Editing a nanobody against a pyrin domain protein

The target is pyrin domain-containing protein 1 from Crotalinae, possibly a single domain of it.

Target sequence: MSVSVRDYIGKVLRDLTDDEFRRFKANLRDYQVGPGYENIPRGQLQNADALTVSDLLISYYCEDYAMEVASAVLMASNCMPQAQMLLGR

Starting nanobody, numbered sequentially along the chain: QVQLQESGGGLVQPGGSLRLSCAASGDISSIAAMGWYRQSPGKQRELVATILLVLPGIHVYSVKGRFTISRENAKNAWYLQMNSLKPEDTGVYYCHALLRSGRESWGQGTQVTVSS

Here is the predicted structure of the unmutated complex.
Amino acid sequence: MSVSVRDYIGKVLRDLTDDEFRRFKANLRDYQVGPGYENIPRGQLQNADALTVSDLLISYYCEDYAMEVASAVLMASNCMPQAQMLLGR
Amino acid sequence: QVQLQESGGGLVQPGGSLRLSCAASGDISSIAAMGWYRQSPGKQRELVATILLVLPGIHVYSVKGRFTISRENAKNAWYLQMNSLKPEDTGVYYCHALLRSGRESWGQGTQVTVSS
């Protein structure tokens, strides 16, 4: 019926090429998150696939902020079609 | 289509502040996100700040903690407030719009120079 935020982010991230996904993870590692949040450790991101990264985003940031972080990092990674997919939901 | 025009660039001393403006015209309701990018001499264009317009509430992000993006709906204008400026902030600053369709719009850029 409806797709969870986690599943949707995972689906969008799976649409990235390998190079785009590596860039996304690098930029997510360095993303300056808001007060009260912490960055996802490099070790957790290094070998994570799209669904795992989506799980991490939700775990660290909850649904609403994870959506914001993922969208901004996609834009920073020059992955505009995927950013549009998240923002147009 | 959406057209973007930046303004507010100029010369500023280190430690100073500057406020850039981006005026948008055309199909404003189609904009999903606005961003500010900069291109320093010899470097690639990089995201500085973004504001997500289609999510509930106000959702802003700034790569540099000294910079804040904001909007003024009545004027279809977006701003980048830059504080505590450093010589490394010198560059051309571009306003960017990501449309709901997936299309992008870029301004022509405004020069910011931070120098004694």

None of these binders has been made or tested, and all structures and binding effects are predictions.

1. Problem: What does R100G + G102D do in the binder's CDR3 loop? Solution: Predicted binding is reduced relative to the starting design, our reference. There, Arg100 makes a backbone hydrogen bond to target Gln84, which Gly102 only grazes. The variant cannot be placed reliably, perhaps because moving the flexible glycine changes the loop's shape.

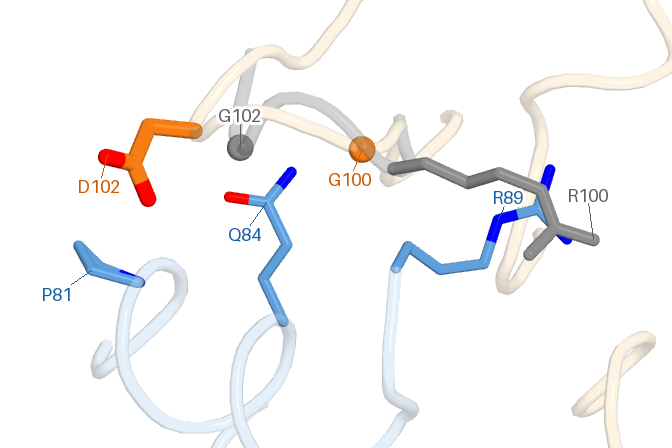
R100G + G102D near target Pro81, Gln84 and Arg89, with old side chains gray, new ones orange and target residues blue. Only one of the repeated predictions is pictured each time, with dashes for its possible hydrogen bonds; the description keeps to bonds found in a majority of the models.

2. Problem: How does H96Y + R100H, also in CDR3, compare? Solution: The pair is computed to be unfavorable. In the reference, His96 rests against target Met80 and the Arg100 backbone bonds to target Gln84. The variant's placement is uncertain. Tyrosine may crowd the methionine, but either edit could be responsible.

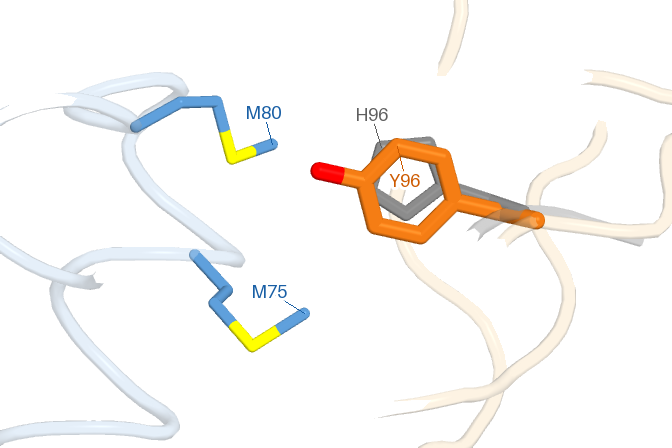
H96Y beside target Met75 and Met80.

3. Problem: What happens with A32L in CDR1? Solution: The nanobody is predicted to bind much more tightly, and this becomes the reference. Ala32 hardly reaches target Leu87, whereas Leu32 lies against Gln84, Leu87 and Gly88. The longer nonpolar side chain probably covers helix surface that alanine leaves exposed.

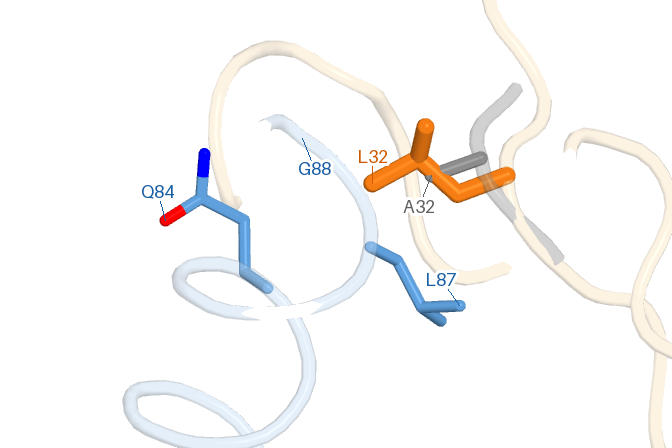
A32L beside target Gln84, Leu87 and Gly88.

4. Problem: What is the effect of L32S + L98S, in CDR1 and CDR3? Solution: Predicted binding is sharply reduced. Leu32 covers target Gln84, Leu87 and Gly88, while Leu98 meets Ala83 and Gln84. With small, polar serines, no dependable binding position emerges, plausibly because too much nonpolar contact is gone.

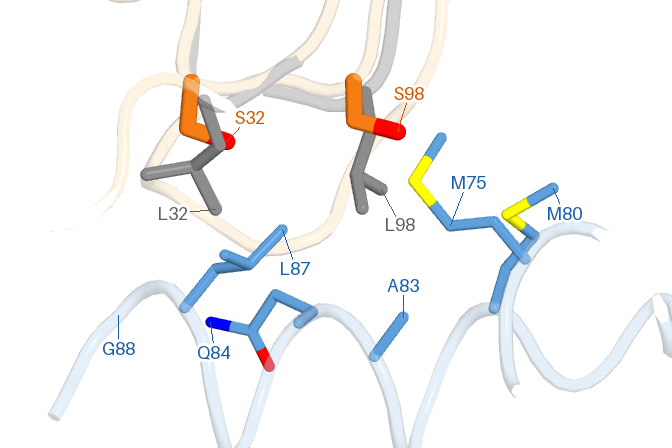
L32S + L98S overlaid on the reference pose, near target Ala83, Gln84 and Leu87.

5. Problem: How does E104L in CDR3 fare? Solution: The variant is far less likely to bind, by the model. Glu104 leans on target Met80, and leucine would seem a natural partner for methionine, yet the complex becomes uncertain. That contact alone does not explain the loss.

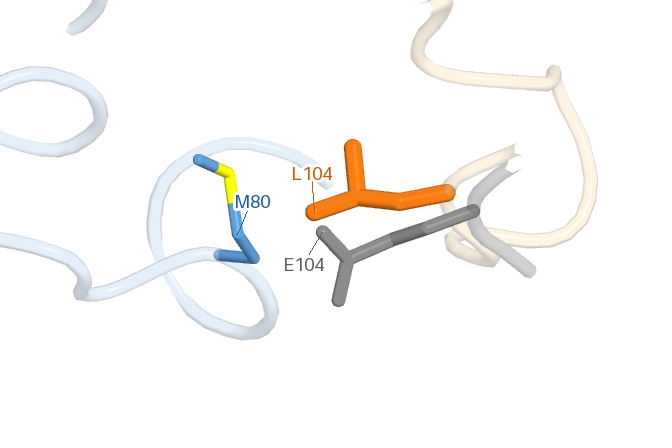
E104L overlaid on the reference pose, beside target Met80.

6. Problem: What follows from L32R + L52Q, in CDR1 and CDR2? Solution: This combination is computed to be strongly unfavorable. Arg32 keeps target Leu87 but loses Gln84 and Gly88. Gln52 also keeps Leu87, trading contact with Glu68 for a hydrogen bond to Ser71. The new bond apparently cannot make up for placing polar groups around a hydrophobic residue.

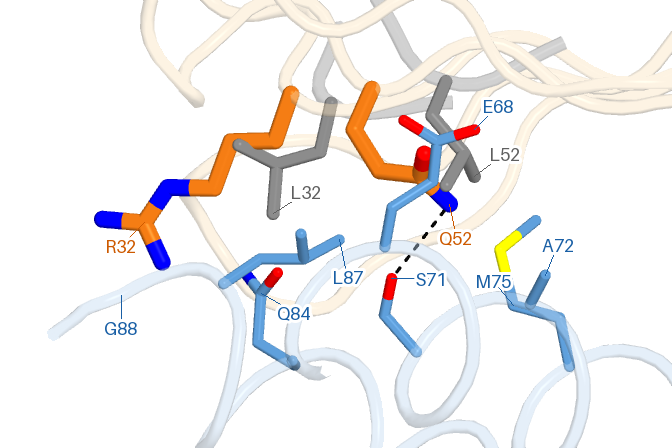
L32R + L52Q near target Glu68, Ser71, Gln84 and Leu87.

7. Problem: Does T50M in CDR2 make a difference? Solution: Predicted binding is essentially unchanged, so the reference keeps Thr50. Threonine only brushes target Ala72 and Met75, while methionine settles against both. The chemistry suits this nonpolar patch, but restraining a flexible side chain may offset the gain.

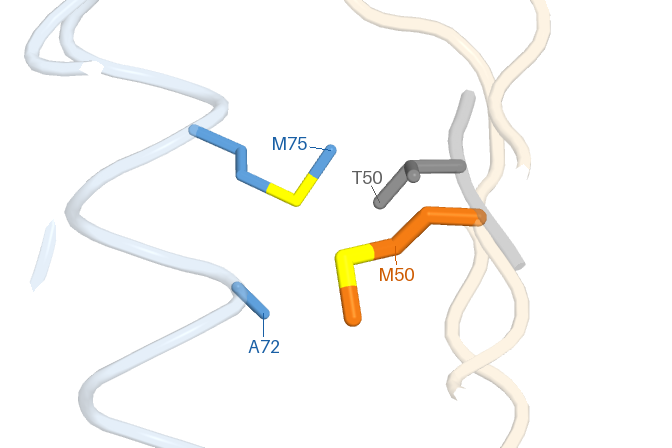
T50M beside target Ala72 and Met75.

8. Problem: What about E104T in CDR3? Solution: The nanobody is predicted to bind much more weakly. With threonine replacing the glutamate that touches target Met80, its placement is again unreliable. Since leucine behaves similarly, glutamate's charge or reach may matter, possibly by supporting the loop.

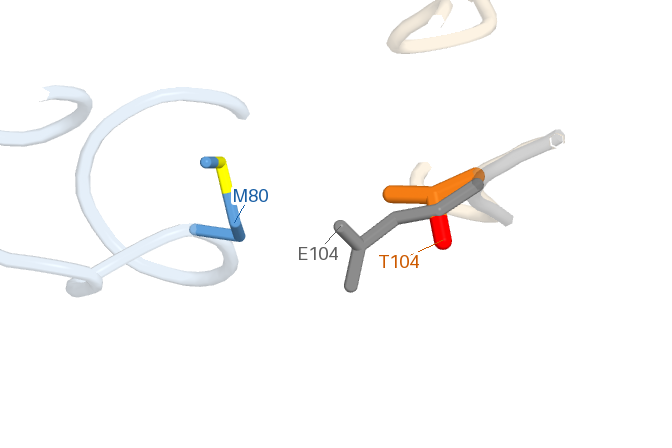
E104T overlaid on the reference pose, beside target Met80.

9. Problem: How does CDR3 respond to R100Q + S101K? Solution: Predicted binding is reduced. The backbone bond from Arg100 to target Gln84 disappears, as does Ser101's faint contact with it, and neither new residue holds the target steadily. The backbones of binder Leu99 and Arg103 bond to Gln84 instead, suggesting a rearranged loop that fits less well.

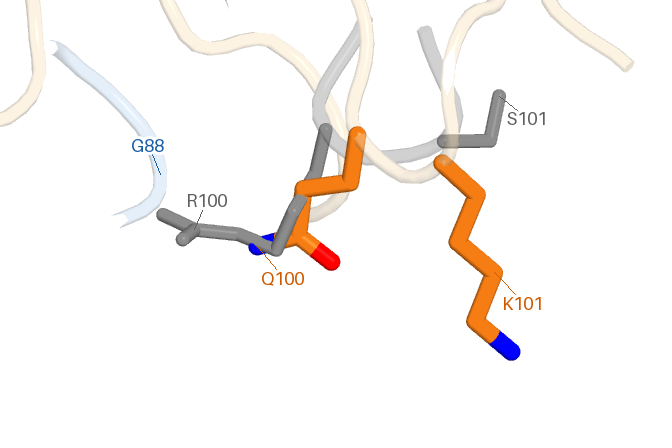
R100Q + S101K near target Gly88.

10. Problem: What does G102R do in the same loop? Solution: By the model, the variant is less likely to bind. Arg102, like glycine, merely skims target Gln84. The backbone bond to Gln84 passes from binder Arg100 to Arg103, and binder Leu98 gains contact with target Met75 and Met80. Glycine may permit a loop shape that matters more than these additions.

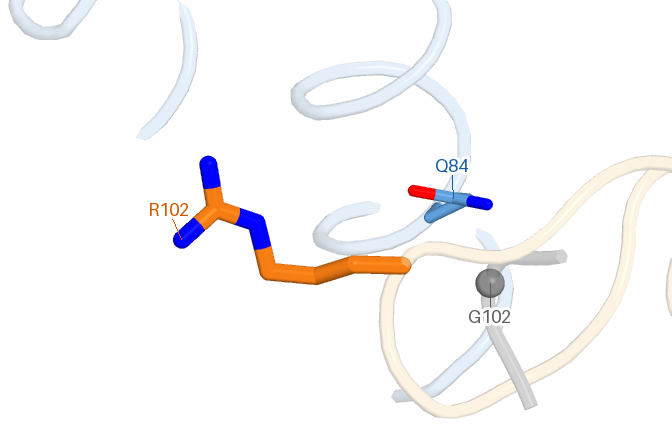
G102R beside target Gln84.

11. Problem: Where does L98I + G102F in CDR3 lead? Solution: The edits are computed to be highly unfavorable. In the reference, Leu98 sits against target Ala83 and Gln84, with Gly102 at the fringe of Gln84. The variant finds no convincing placement. Isoleucine's branching near the backbone or the loss of glycine could each distort the loop.

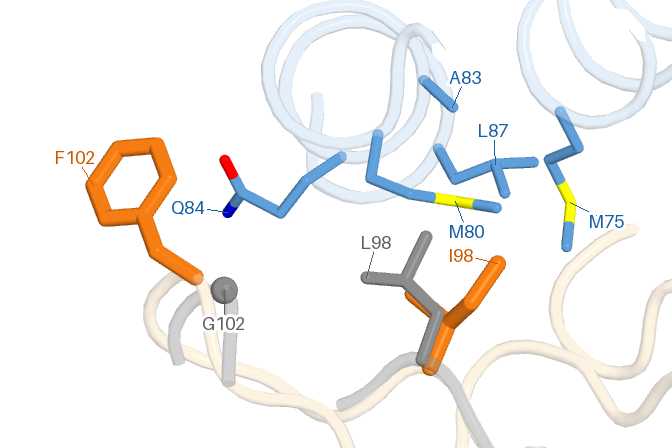
L98I + G102F overlaid on the reference pose, near target Met80, Ala83 and Gln84.

12. Problem: What comes of L55I in CDR2? Solution: Predicted binding stays about the same, and the edit is not kept. Both Leu55 in the current reference and Ile55 touch target Glu68 and Leu87, so this site seems to tolerate either shape.

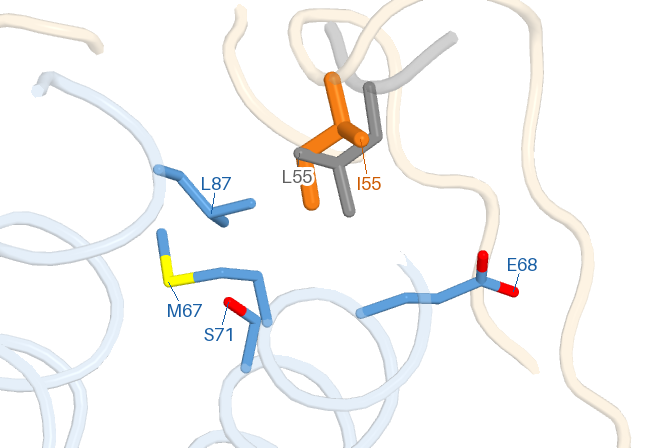
L55I near target Met67, Glu68 and Leu87.

13. Problem: How does T50L + L55Y in CDR2 perform? Solution: Predicted binding is improved, and both edits join the reference. Leu50 nestles against target Ala72 and Met75, which threonine scarcely reaches. Tyr55 keeps Glu68 and Leu87 and extends to Met67. Meanwhile, binder Leu98 gains contact with target Met75 as framework Leu47 loses it. Broader nonpolar coverage is a plausible cause, though neither edit is tried alone.

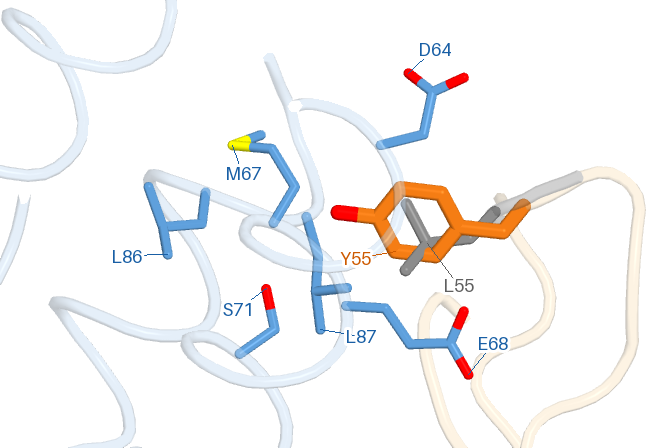
L55Y near target Met67, Glu68 and Leu87.

14. Problem: What is the result of H96Y + E104F in CDR3? Solution: Much weaker binding is predicted. His96 and Glu104 both contact target Met80, and with larger aromatic rings in their places the model cannot settle on a complex. Crowding is possible, but losing Glu104 may be enough, as steps 5 and 8 suggest.

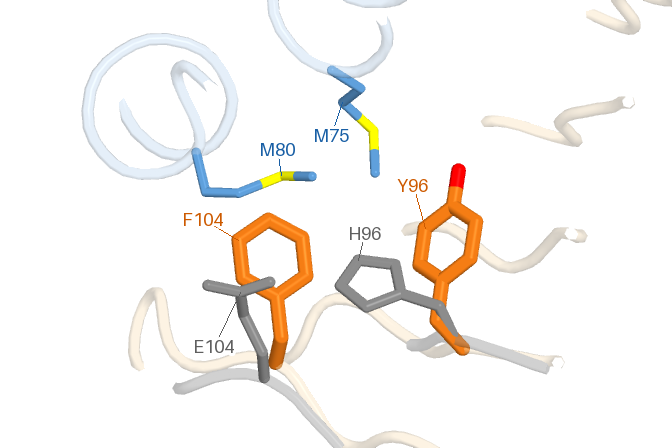
H96Y + E104F overlaid on the reference pose, near target Met75 and Met80.

15. Problem: What happens with A33Y + L50F, in CDR1 and CDR2? Solution: The variant is much less likely to bind, by the model. Ala33 and Leu50 both meet target Met75, and Leu50 also touches Ala72. No trustworthy arrangement remains after the edits, perhaps because the space around Met75 cannot hold both rings.

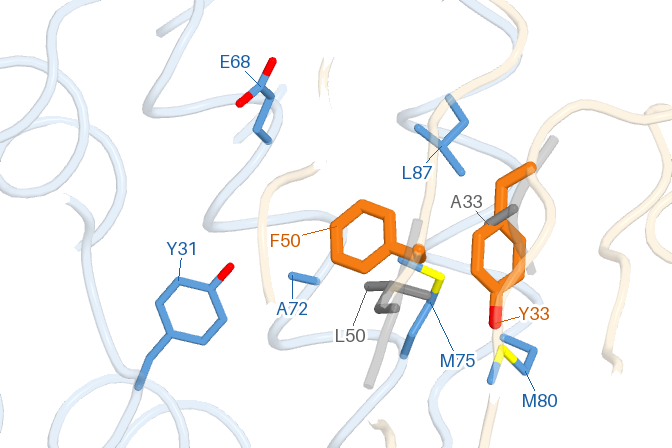
A33Y + L50F near target Ala72 and Met75.

16. Problem: How does L32P in CDR1 compare? Solution: Predicted binding is greatly reduced. Pro32 loses leucine's contacts with target Gln84 and Gly88 and only grazes Leu87. Binder Val54 and Tyr55 lose Leu87 too. Proline's short, rigid ring probably leaves a gap and disturbs how the neighboring loop meets the helix.

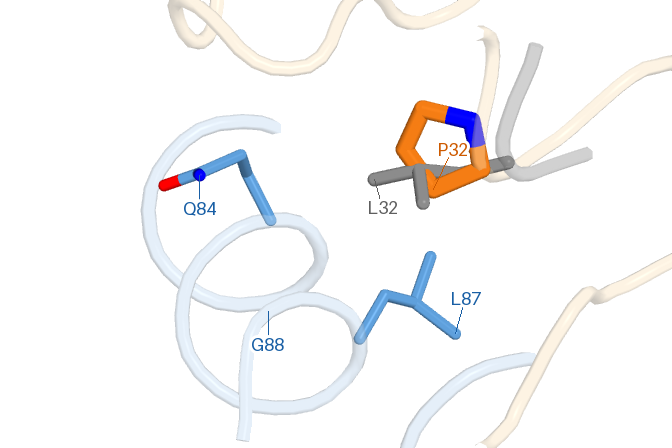
L32P beside target Gln84, Leu87 and Gly88.

17. Problem: What does L32Y + L98E do, in CDR1 and CDR3? Solution: The pair is computed to be very unfavorable. Leu32 covers target Gln84, Leu87 and Gly88, and Leu98 spans Met75, Ala83 and Gln84. The variant's position on the target is unresolved. Tyrosine may be too bulky, or glutamate's charge may be costly against this largely nonpolar surface.

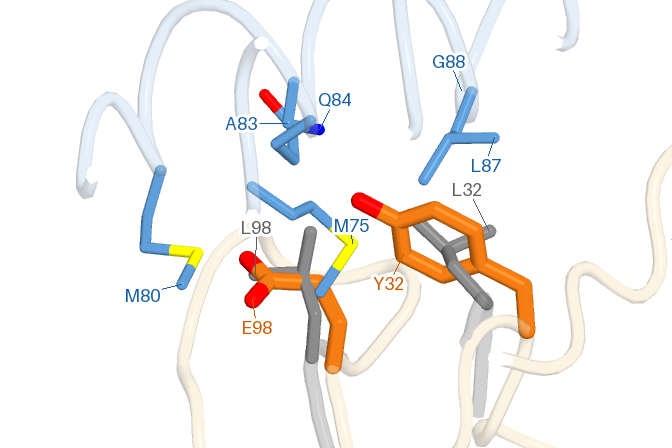
L32Y + L98E overlaid on the reference pose, near target Met75, Ala83, Gln84 and Leu87.

The best design is the reference from step 13, carrying A32L + T50L + L55Y. It is predicted to bind much more tightly than the starting nanobody, with moderate confidence in the modelled interface.

Final sequence: QVQLQESGGGLVQPGGSLRLSCAASGDISSILAMGWYRQSPGKQRELVALILLVYPGIHVYSVKGRFTISRENAKNAWYLQMNSLKPEDTGVYYCHALLRSGRESWGQGTQVTVSS

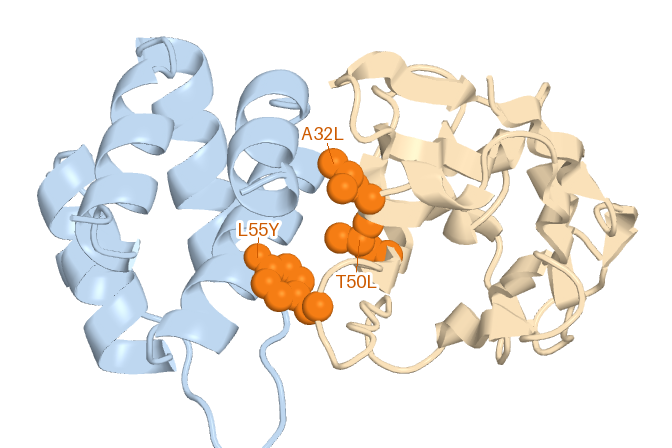
The final complex, with the target pale blue, the binder pale orange and the side chains that differ from the start as orange spheres.

For this target, the predictions favor close nonpolar coverage of its helices. The clearest gain is leucine at binder position 32, against target Gln84, Leu87 and Gly88. Binder Leu52, Val54 and Tyr55 also gather around target Leu87, with the tyrosine reaching Met67. Around target Ala72, Met75 and Ala76, the favored binder has a small Ala33 and leucines at 47 and 50, although Leu50's benefit is seen only together with Tyr55.

In CDR3, the predictions favor the original residues: His96 and Glu104 against target Met80, Leu98 across Met75, Ala83 and Gln84, the Arg100 backbone bonded to Gln84, and a flexible Gly102. They argue most directly against proline at 32, arginine at 102, and leucine or threonine at 104. Paired edits also caution against swapping the interface leucines for polar or charged residues, and against crowding target Met75 and Met80 with large aromatic rings.